# Minibinder replacements against a bacterial threonyl-tRNA synthetase editing domain-containing protein

Target sequence: MKLLMFYAHDFWYRTHERVLETVPDVPSEETHREIAVIFYHAEETDRDREDKVAVKWVKNAKWLARKFGTQRILLHSFNHLASTKAPADVARRLAAVVRDRLERTGFTVSETPFGYQNEWKIHVSGDSLAKVFKEI

Starting binder sequence: QDDEDAFAELPNIDLDGPTFGSLEIEFRYTPNGNWILVVRPPGFPPIEYEATPERAERAFVRVILAWASDDKEAFRAALRLLASR

Predicted starting complex, target first:
């Protein structure tokens, strides 16, 4: 799995188009402030190591959020960080497990809608730790 | 126009240290089915890059990974390619 993680002063998104017919038709638009934003790309091999991926993902998300003193985390599916892509159900299951573990430990988790193309805008902090690329 | 392309001159930007200040990035769709990537480096005009979805996403990944590396030359090179279209 690839993670592209940011500490953002602002993150805005708006649903543009639903691309998976199996997900609800619920358009949304949200603005989040002072938030850890995690772009994630689940890879084909992640289906064989889901427990390990979830542990590492939670660890990295908590590290970034704590570094910047926020309890807010946003998960954004972004399948452009690797050459393979996990099946959608694998990616959704991983995100659901990660969300649940983060919420149980005192974080507020938001997600851009899975299975949508989204428009977005991010204002990333100028701190050198505010931008991190991880292979997990 | 007061400059041929402000980001065609990016190699002359003094990007001191590992941080370049904050960075704004915007990703939008156009009615013609293209994507617009907008990158706003601190203290400079926005760079707008309109391309097919695949090209725009590759351009975004190149810019953001170069920026995240704290490599001034890689970041300048990525912005220059984006501005040159």
């Amino acid at each position: 799995m690839k993670l592209l993680m940011f500490y953002a002063h602002d993150f805005w998104y708006r649903t543009h188009e639903r691309v998976l017919e199996t997900v609800p038709d619920v358009p949304s638009e949200e603005t989040h402030r002072e938030i850890a934003v995690i772009f994630y790309h689940a890879e084909e091999t992640d289906r064989d190591r889901e427990d390990k991926v979830a542990v590492k993902w939670v660890k990295n998300a908590k590290w970034l959020a704590r570094k910047f003193g926020t309890q807010r985390i946003l998960l954004h599916s972004f399948n452009h960080l690797a050459s393979t892509k996990a099946p959608a159900d694998v990616a959704r299951r991983l995100a659901a497990v990660v969300r649940d573990r983060l919420e149980r430990t005192g974080f507020t988790v938001s997600e851009t809608p899975f299975g949508y193309q989204n428009e977005w805008k991010i204002h990333v902090s100028g701190d050198s730790l505010a931008k991190v690329f991880k292979e997990i | 126009q007061d400059d041929e392309d402000a980001f065609a001159e990016l190699p002359n930007i003094d990007l001191d240290g590992p941080t370049f200040g904050s960075l704004e990035i915007e990703f939008r769709y156009t009615p013609n089915g293209n994507w617009i990537l907008v990158v706003r480096p601190p203290g400079f005009p926005p760079i707008e890059y309109e391309a097919t979805p695949e090209r725009a996403e590759r351009a975004f990944v190149r810019v953001i990974l170069a920026w995240a590396s704290d490599d001034k030359e890689a970041f300048r090179a990525a912005l220059r390619l984006l501005a040159s279209r």

Nothing was tested at the bench; all structures and effects on binding were computed.

## The binder's first strand

Following I25Q, the complex with the target was predicted to be less stable. In the binder's first strand, Ile25 had formed a backbone hydrogen bond with target Ile122 and rested its side chain on target Trp120. Glutamine kept the bond but lost the packing, suggesting that a polar amide was a poor substitute for hydrocarbon against this part of the ring. The starting design remained the running best.

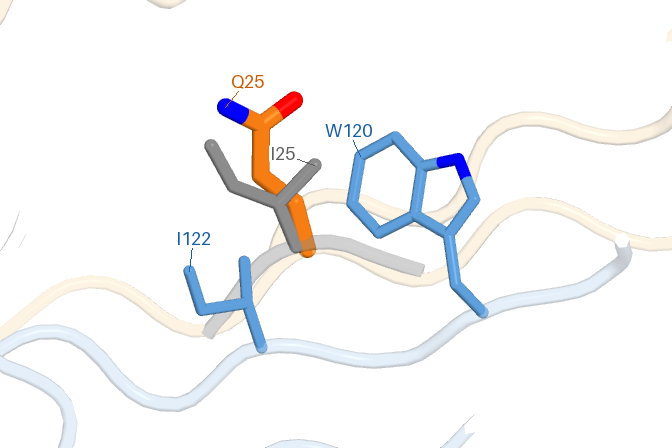
I25Q, with the old side chain in gray, the new one in orange, and target Trp120 and Ile122 in blue. Throughout, dashed lines are the polar contacts of just the one model drawn; the text goes by what most predictions agree on, which may be fewer bonds.

Introduced into the binder, I25Y gave a lower predicted affinity. Tyrosine preserved the backbone bond and lay against both Trp120 and Ile122 of the target. Elsewhere, binder Ser22 reached target Ser125, but binder Phe60 and Ala68 parted from target Phe39 and Lys131, respectively. The larger ring may have nudged the binder's second helix out of place, and it was not kept.

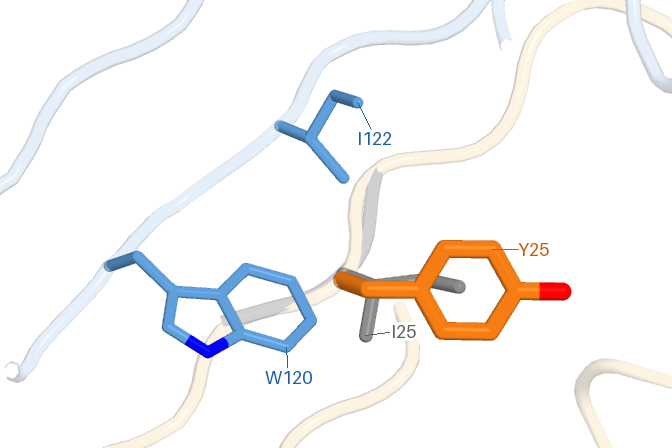
I25Y beside target Trp120 and Ile122.

After I25K and Y29I together, the binder was expected to bind far more loosely. The variant could not be placed reliably on the target, so its contacts were unknown. Lysine brought a charge to a nonpolar packing position, while isoleucine removed the ring that had lain against target His16, Gln117 and Glu119. Either or both could have been responsible, and both were discarded.

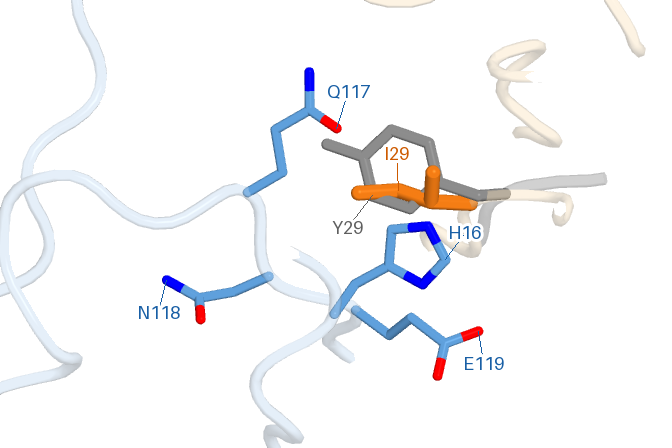
Y29I with target His16, Gln117, Asn118 and Glu119.

Following F27D, the modelled complex was less stable, and the starting design again stood. Like binder Phe27, aspartate made a backbone hydrogen bond with target Trp120 and packed against it, although the distant contact of binder Ala68 with target Lys131 disappeared. A plausible cost was that of stripping water from a carboxylate to seat it beside an aromatic ring.

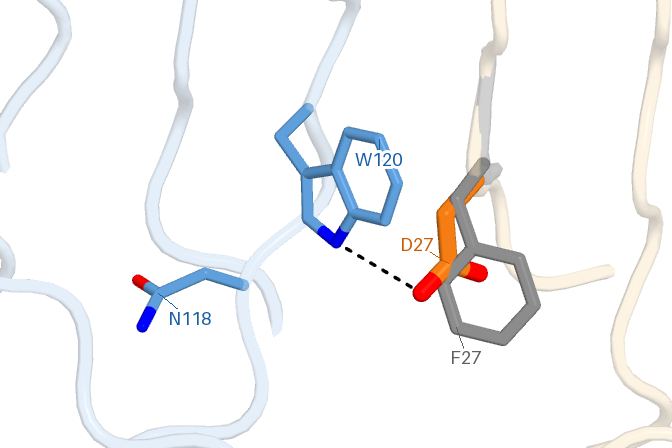
F27D next to target Asn118 and Trp120.

## The second helix and its surroundings

Introduced into the binder, W67Y improved the predicted affinity. Trp67, on the second helix, had touched target Phe6, Val124 and Lys131, and tyrosine retained only the latter two. Binder Phe60, Val61 and Ala68 also lost their respective contacts with target Phe39, Phe78 and Lys131. These losses did not explain the gain, though a smaller ring may have been easier to accommodate. This variant became the running best.

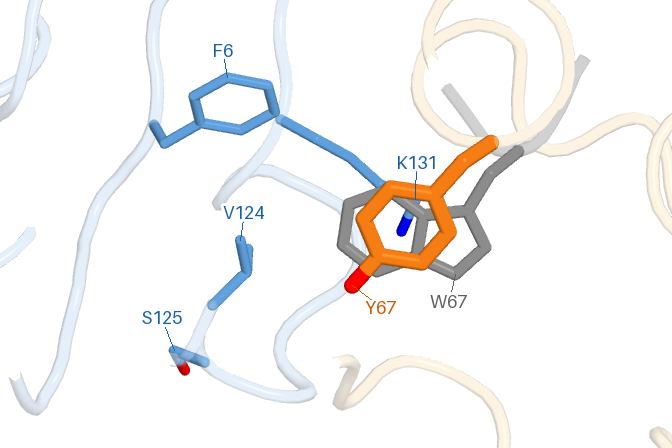
W67Y among target Phe6, Val124, Ser125 and Lys131.

After L65E, the binder was expected to bind much as before. Binder Leu65 had leaned on target Phe133, whereas glutamate only grazed it. Since giving up this hydrophobic contact made little difference, it probably contributed little to the interface. The running best kept its leucine.

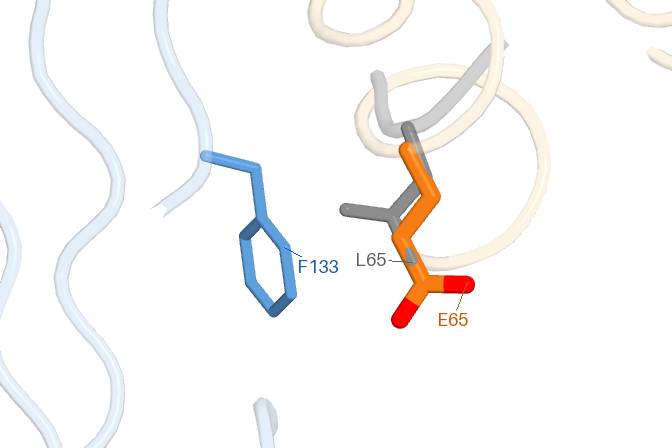
L65E beside target Phe133.

Following P18L and E57N, the complex was computed to be more stable. Binder position 18, in a loop, had no lasting target contact with either side chain. On the second helix, Asn57 hydrogen-bonded to target His80 and packed against it, as glutamate had, so that contact did not require a negative charge. Binder Phe20 newly met target Lys131, and binder Ile25 added packing with target Ile122, hinting at a subtly better fit. Neither replacement was tried alone, so the credit could not be divided, and both entered the running best.

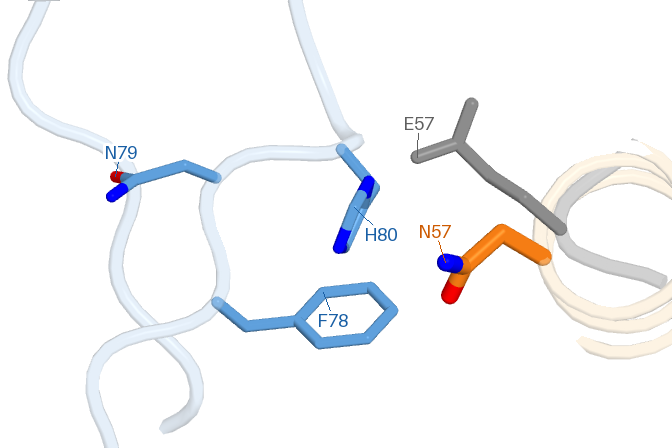
E57N with target Phe78, Asn79 and His80.

Introduced together, Y67D and A68Y severely compromised the predicted affinity. Binder Asp67 formed a salt bridge with target Lys131 but gave up the tyrosine's contact with target Val124. Binder Ala68, by then touching Lys131 again, became a tyrosine that also reached target Val132 and Phe133, and binder Asn57 gained target Phe78. However, the recent Phe20 and Ile25 gains vanished, as did the packing of binder Arg28 on target Glu119. Losing the ring at 67, crowding at 68, or both may have outweighed the new contacts. The pair was dropped.

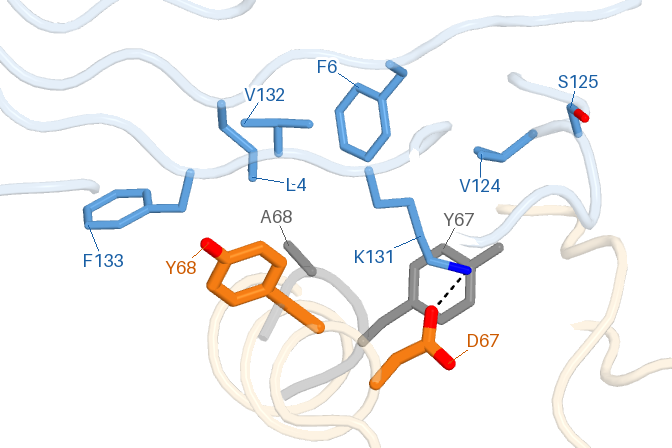
Y67D and A68Y with target Leu4, Phe6, Val124, Ser125, Lys131, Val132 and Phe133.

After L23M and A68S, the binder was predicted to bind more loosely. Methionine maintained the first strand's backbone bond with target Val124, and serine, like alanine, sat against target Lys131. The differences lay elsewhere: binder Phe20 left Lys131, and binder Arg28 moved away from target Trp12 and the similarly charged Arg14. The lost packing may have mattered more than any relief of repulsion. Neither replacement could be singled out, and neither was retained.

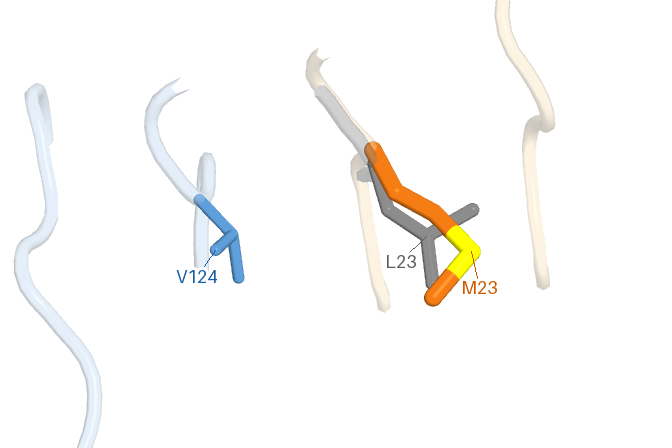
L23M beside target Val124.

## The strands and the His80 edge of the target

Following F27Q and R76K, the modelled complex was about equally stable. Binder Gln27 preserved the backbone bond and packing with target Trp120 and added another hydrogen bond to it. Position 76, on the binder's third helix, had no persistent target contact before or after. Set against F27D, this suggested that position 27 tolerated a neutral polar group better than a short, charged one. The running best was unchanged.

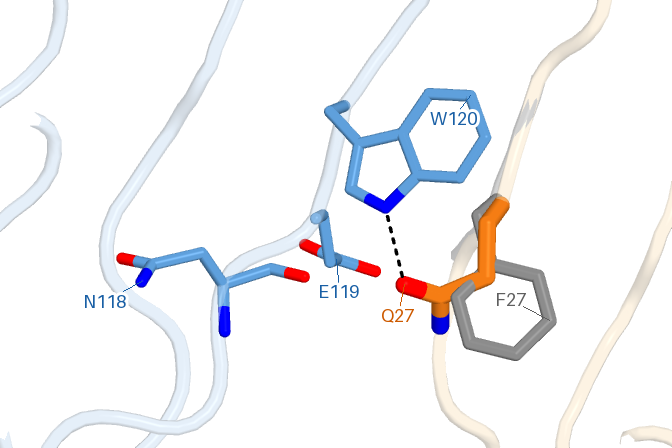
F27Q with target Asn118, Glu119 and Trp120.

Introduced into the binder, W35T gave a higher predicted affinity. Neither tryptophan nor threonine at this second-strand position engaged the target steadily, but binder Val61 gained a contact with target Leu81. The benefit was therefore probably indirect. Threonine's branched side chain suits a beta strand, and removing a bulky ring may have let the second helix settle against the target. W35T was carried forward.

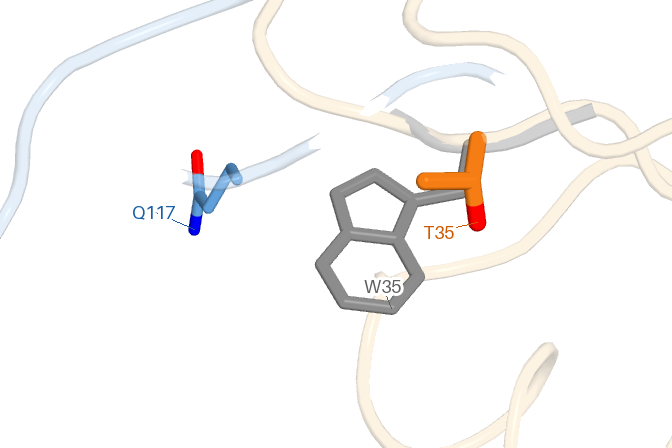
W35T shown with target Gln117.

After E54D, the binder was expected to bind as before. Glu54, on its second helix, had only brushed target His80, and the shorter aspartate made no regular contact at all. The replacement conserved the charge and removed what seemed a marginal interaction. Glu54 stayed in the running best.

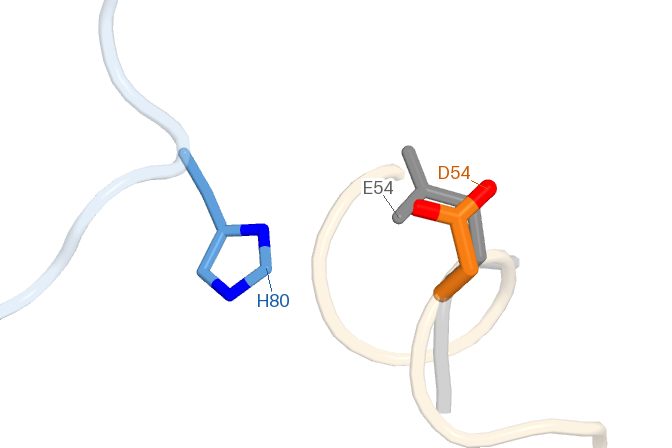
E54D shown with target His80.

## Side chains along and around the strand pairing

Following I25A, the computed stability of the complex was about the same. Alanine still touched target Trp120 and held the backbone bond to target Ile122, though it no longer packed on Ile122, and binder Phe60 lost target Leu4. Together with the glutamine and tyrosine variants, made on an earlier design, this suggested that position 25 was best compact and nonpolar, without needing isoleucine's full volume. Ile25 was retained.

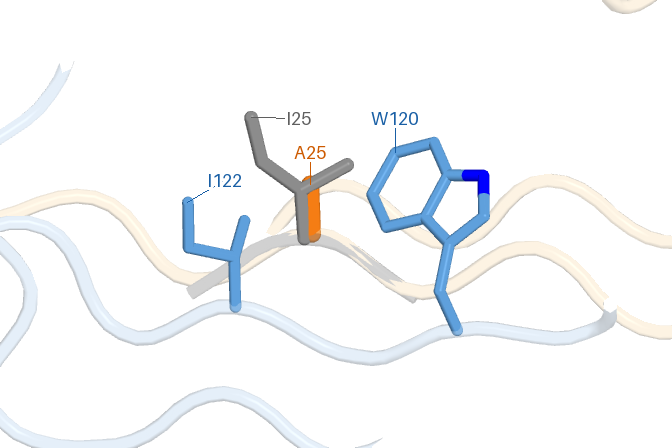
I25A beside target Trp120 and Ile122.

Introduced into the binder, F27V conserved the predicted affinity. Valine, which favors strands, kept both the backbone bond and the packing with target Trp120. Binder Tyr29 gained packing on target Asn118 and a hydrogen bond to its backbone, while binder Val61 let go of target Leu81. An aromatic ring thus appeared dispensable at 27, but the replacement was not adopted.

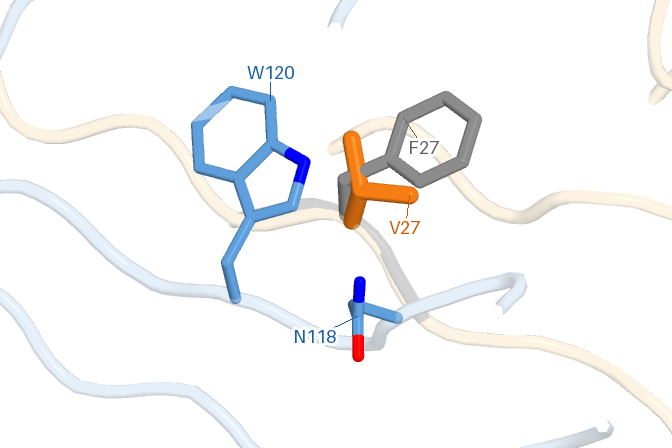
F27V next to target Asn118 and Trp120.

After E26L and T35W, the binder was predicted to hold the target more loosely. Leucine lay against target Lys121 as binder Glu26 had. The restored Trp35 now pressed on target His80, and the hydrogen bond from binder Asn57 switched to that histidine's backbone. Binder Arg28 lost target Trp12, and binder Phe60 lost target Phe39. Because T35W undid an earlier gain, the returning bulk was the likelier cause. Neither replacement was kept.

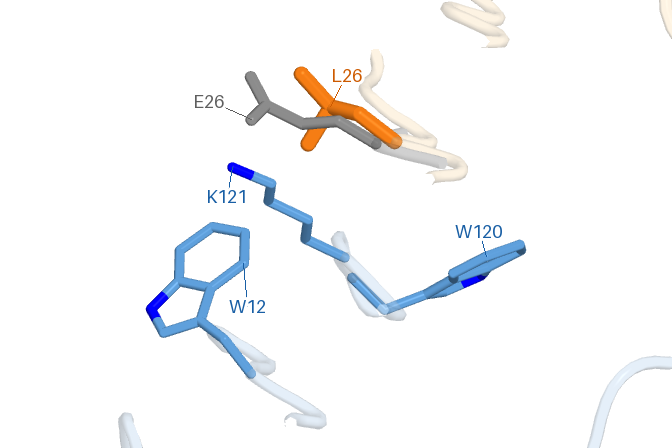
E26L with target Trp12, Trp120 and Lys121.

Following S22E, the complex was modelled as similarly stable. Binder Ser22, in the loop before the first strand, had skimmed the target from His123 to Gly126. The longer glutamate hydrogen-bonded to His123 and packed against it and Gly126. The cost of ordering a flexible, well-hydrated side chain may have offset these contacts, and serine remained.

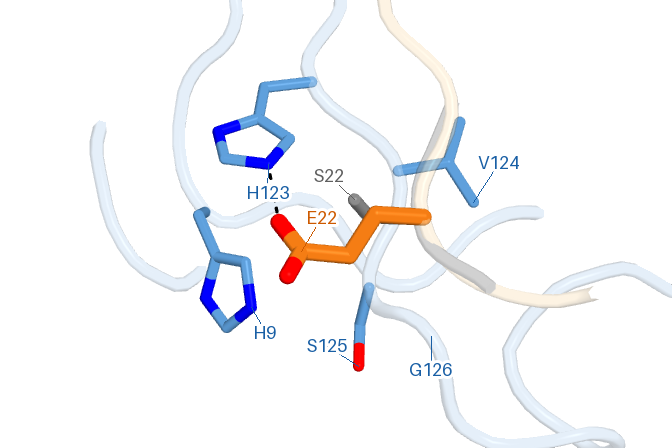
S22E among target His9, His123, Val124, Ser125 and Gly126.

Introduced on its own, E26L left the predicted affinity essentially intact. Leucine again packed against target Lys121, suggesting that this contact depended more on the lysine's hydrocarbon stem than on its charge. Binder Arg28 again lost target Trp12, here without evident cost. This pointed to T35W as the source of the paired variant's decline. The running best kept Glu26.

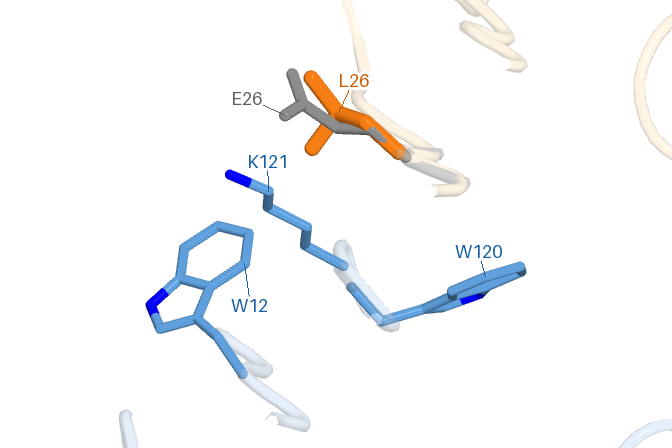
E26L beside target Trp12, Trp120 and Lys121.

After E24V, the binder was expected to bind about as tightly as before. Binder Glu24 had rested on target His123, and valine touched both that residue and target Lys121. As at position 26, acidic and nonpolar side chains seemed to serve equally well on this face of the strand. The replacement was not carried forward.

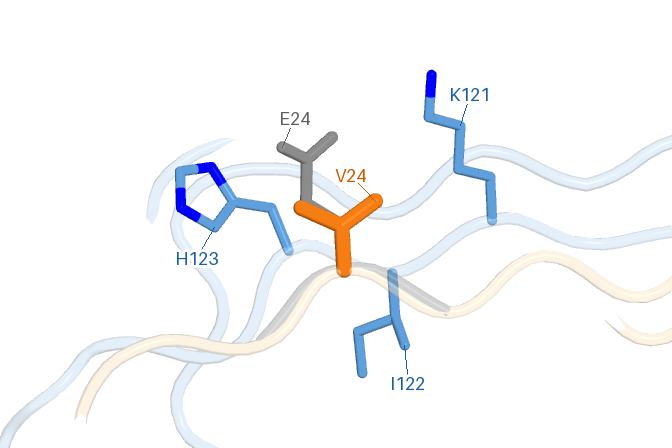
E24V with target Lys121, Ile122 and His123.

## The whole interface

The best design overall carried P18L, W35T, E57N and W67Y. It was predicted to bind far better than the starting design, and its interface was modelled with confidence.

Final binder sequence: QDDEDAFAELPNIDLDGLTFGSLEIEFRYTPNGNTILVVRPPGFPPIEYEATPERANRAFVRVILAYASDDKEAFRAALRLLASR

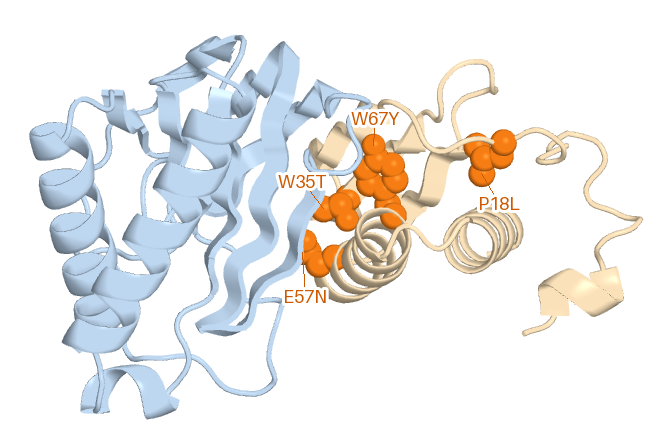
The final complex, with the target in pale blue, the binder in pale orange and the side chains that differ from the start as orange spheres.

The predictions favored a binder that paired a strand with the target, through backbone bonds from binder positions 23, 25, 27 and 29 to target Val124, Ile122, Trp120 and Glu119. Position 25 did best with a compact nonpolar side chain, isoleucine or alanine. Position 27 accepted phenylalanine, valine or glutamine, all uncharged, while 24 and 26 took either acidic or nonpolar residues. Tyr29 covered target His16 and Gln117 but was never replaced alone.

On the second helix, binder Phe60, Val61 and Ile64 covered a largely hydrophobic target surface including Leu4, Phe6, Phe39, Phe78, Leu81 and Trp120, and the nearby binder Asp70 formed a salt bridge with target Lys131. These positions were not varied, so their importance was inferred from contacts alone. The predictions preferred tyrosine to tryptophan at 67 and threonine to tryptophan at 35. They also favored the combination of Leu18 with Asn57, a neutral hydrogen-bonding partner for target His80.

The replacements to avoid, on these predictions, were glutamine or tyrosine at 25, aspartate at 27, and the pairs I25K with Y29I, Y67D with A68Y, and L23M with A68S. An added salt bridge or hydrogen bond did not guarantee tighter predicted binding, which seemed to depend more on letting the strand and helix sit against the target together.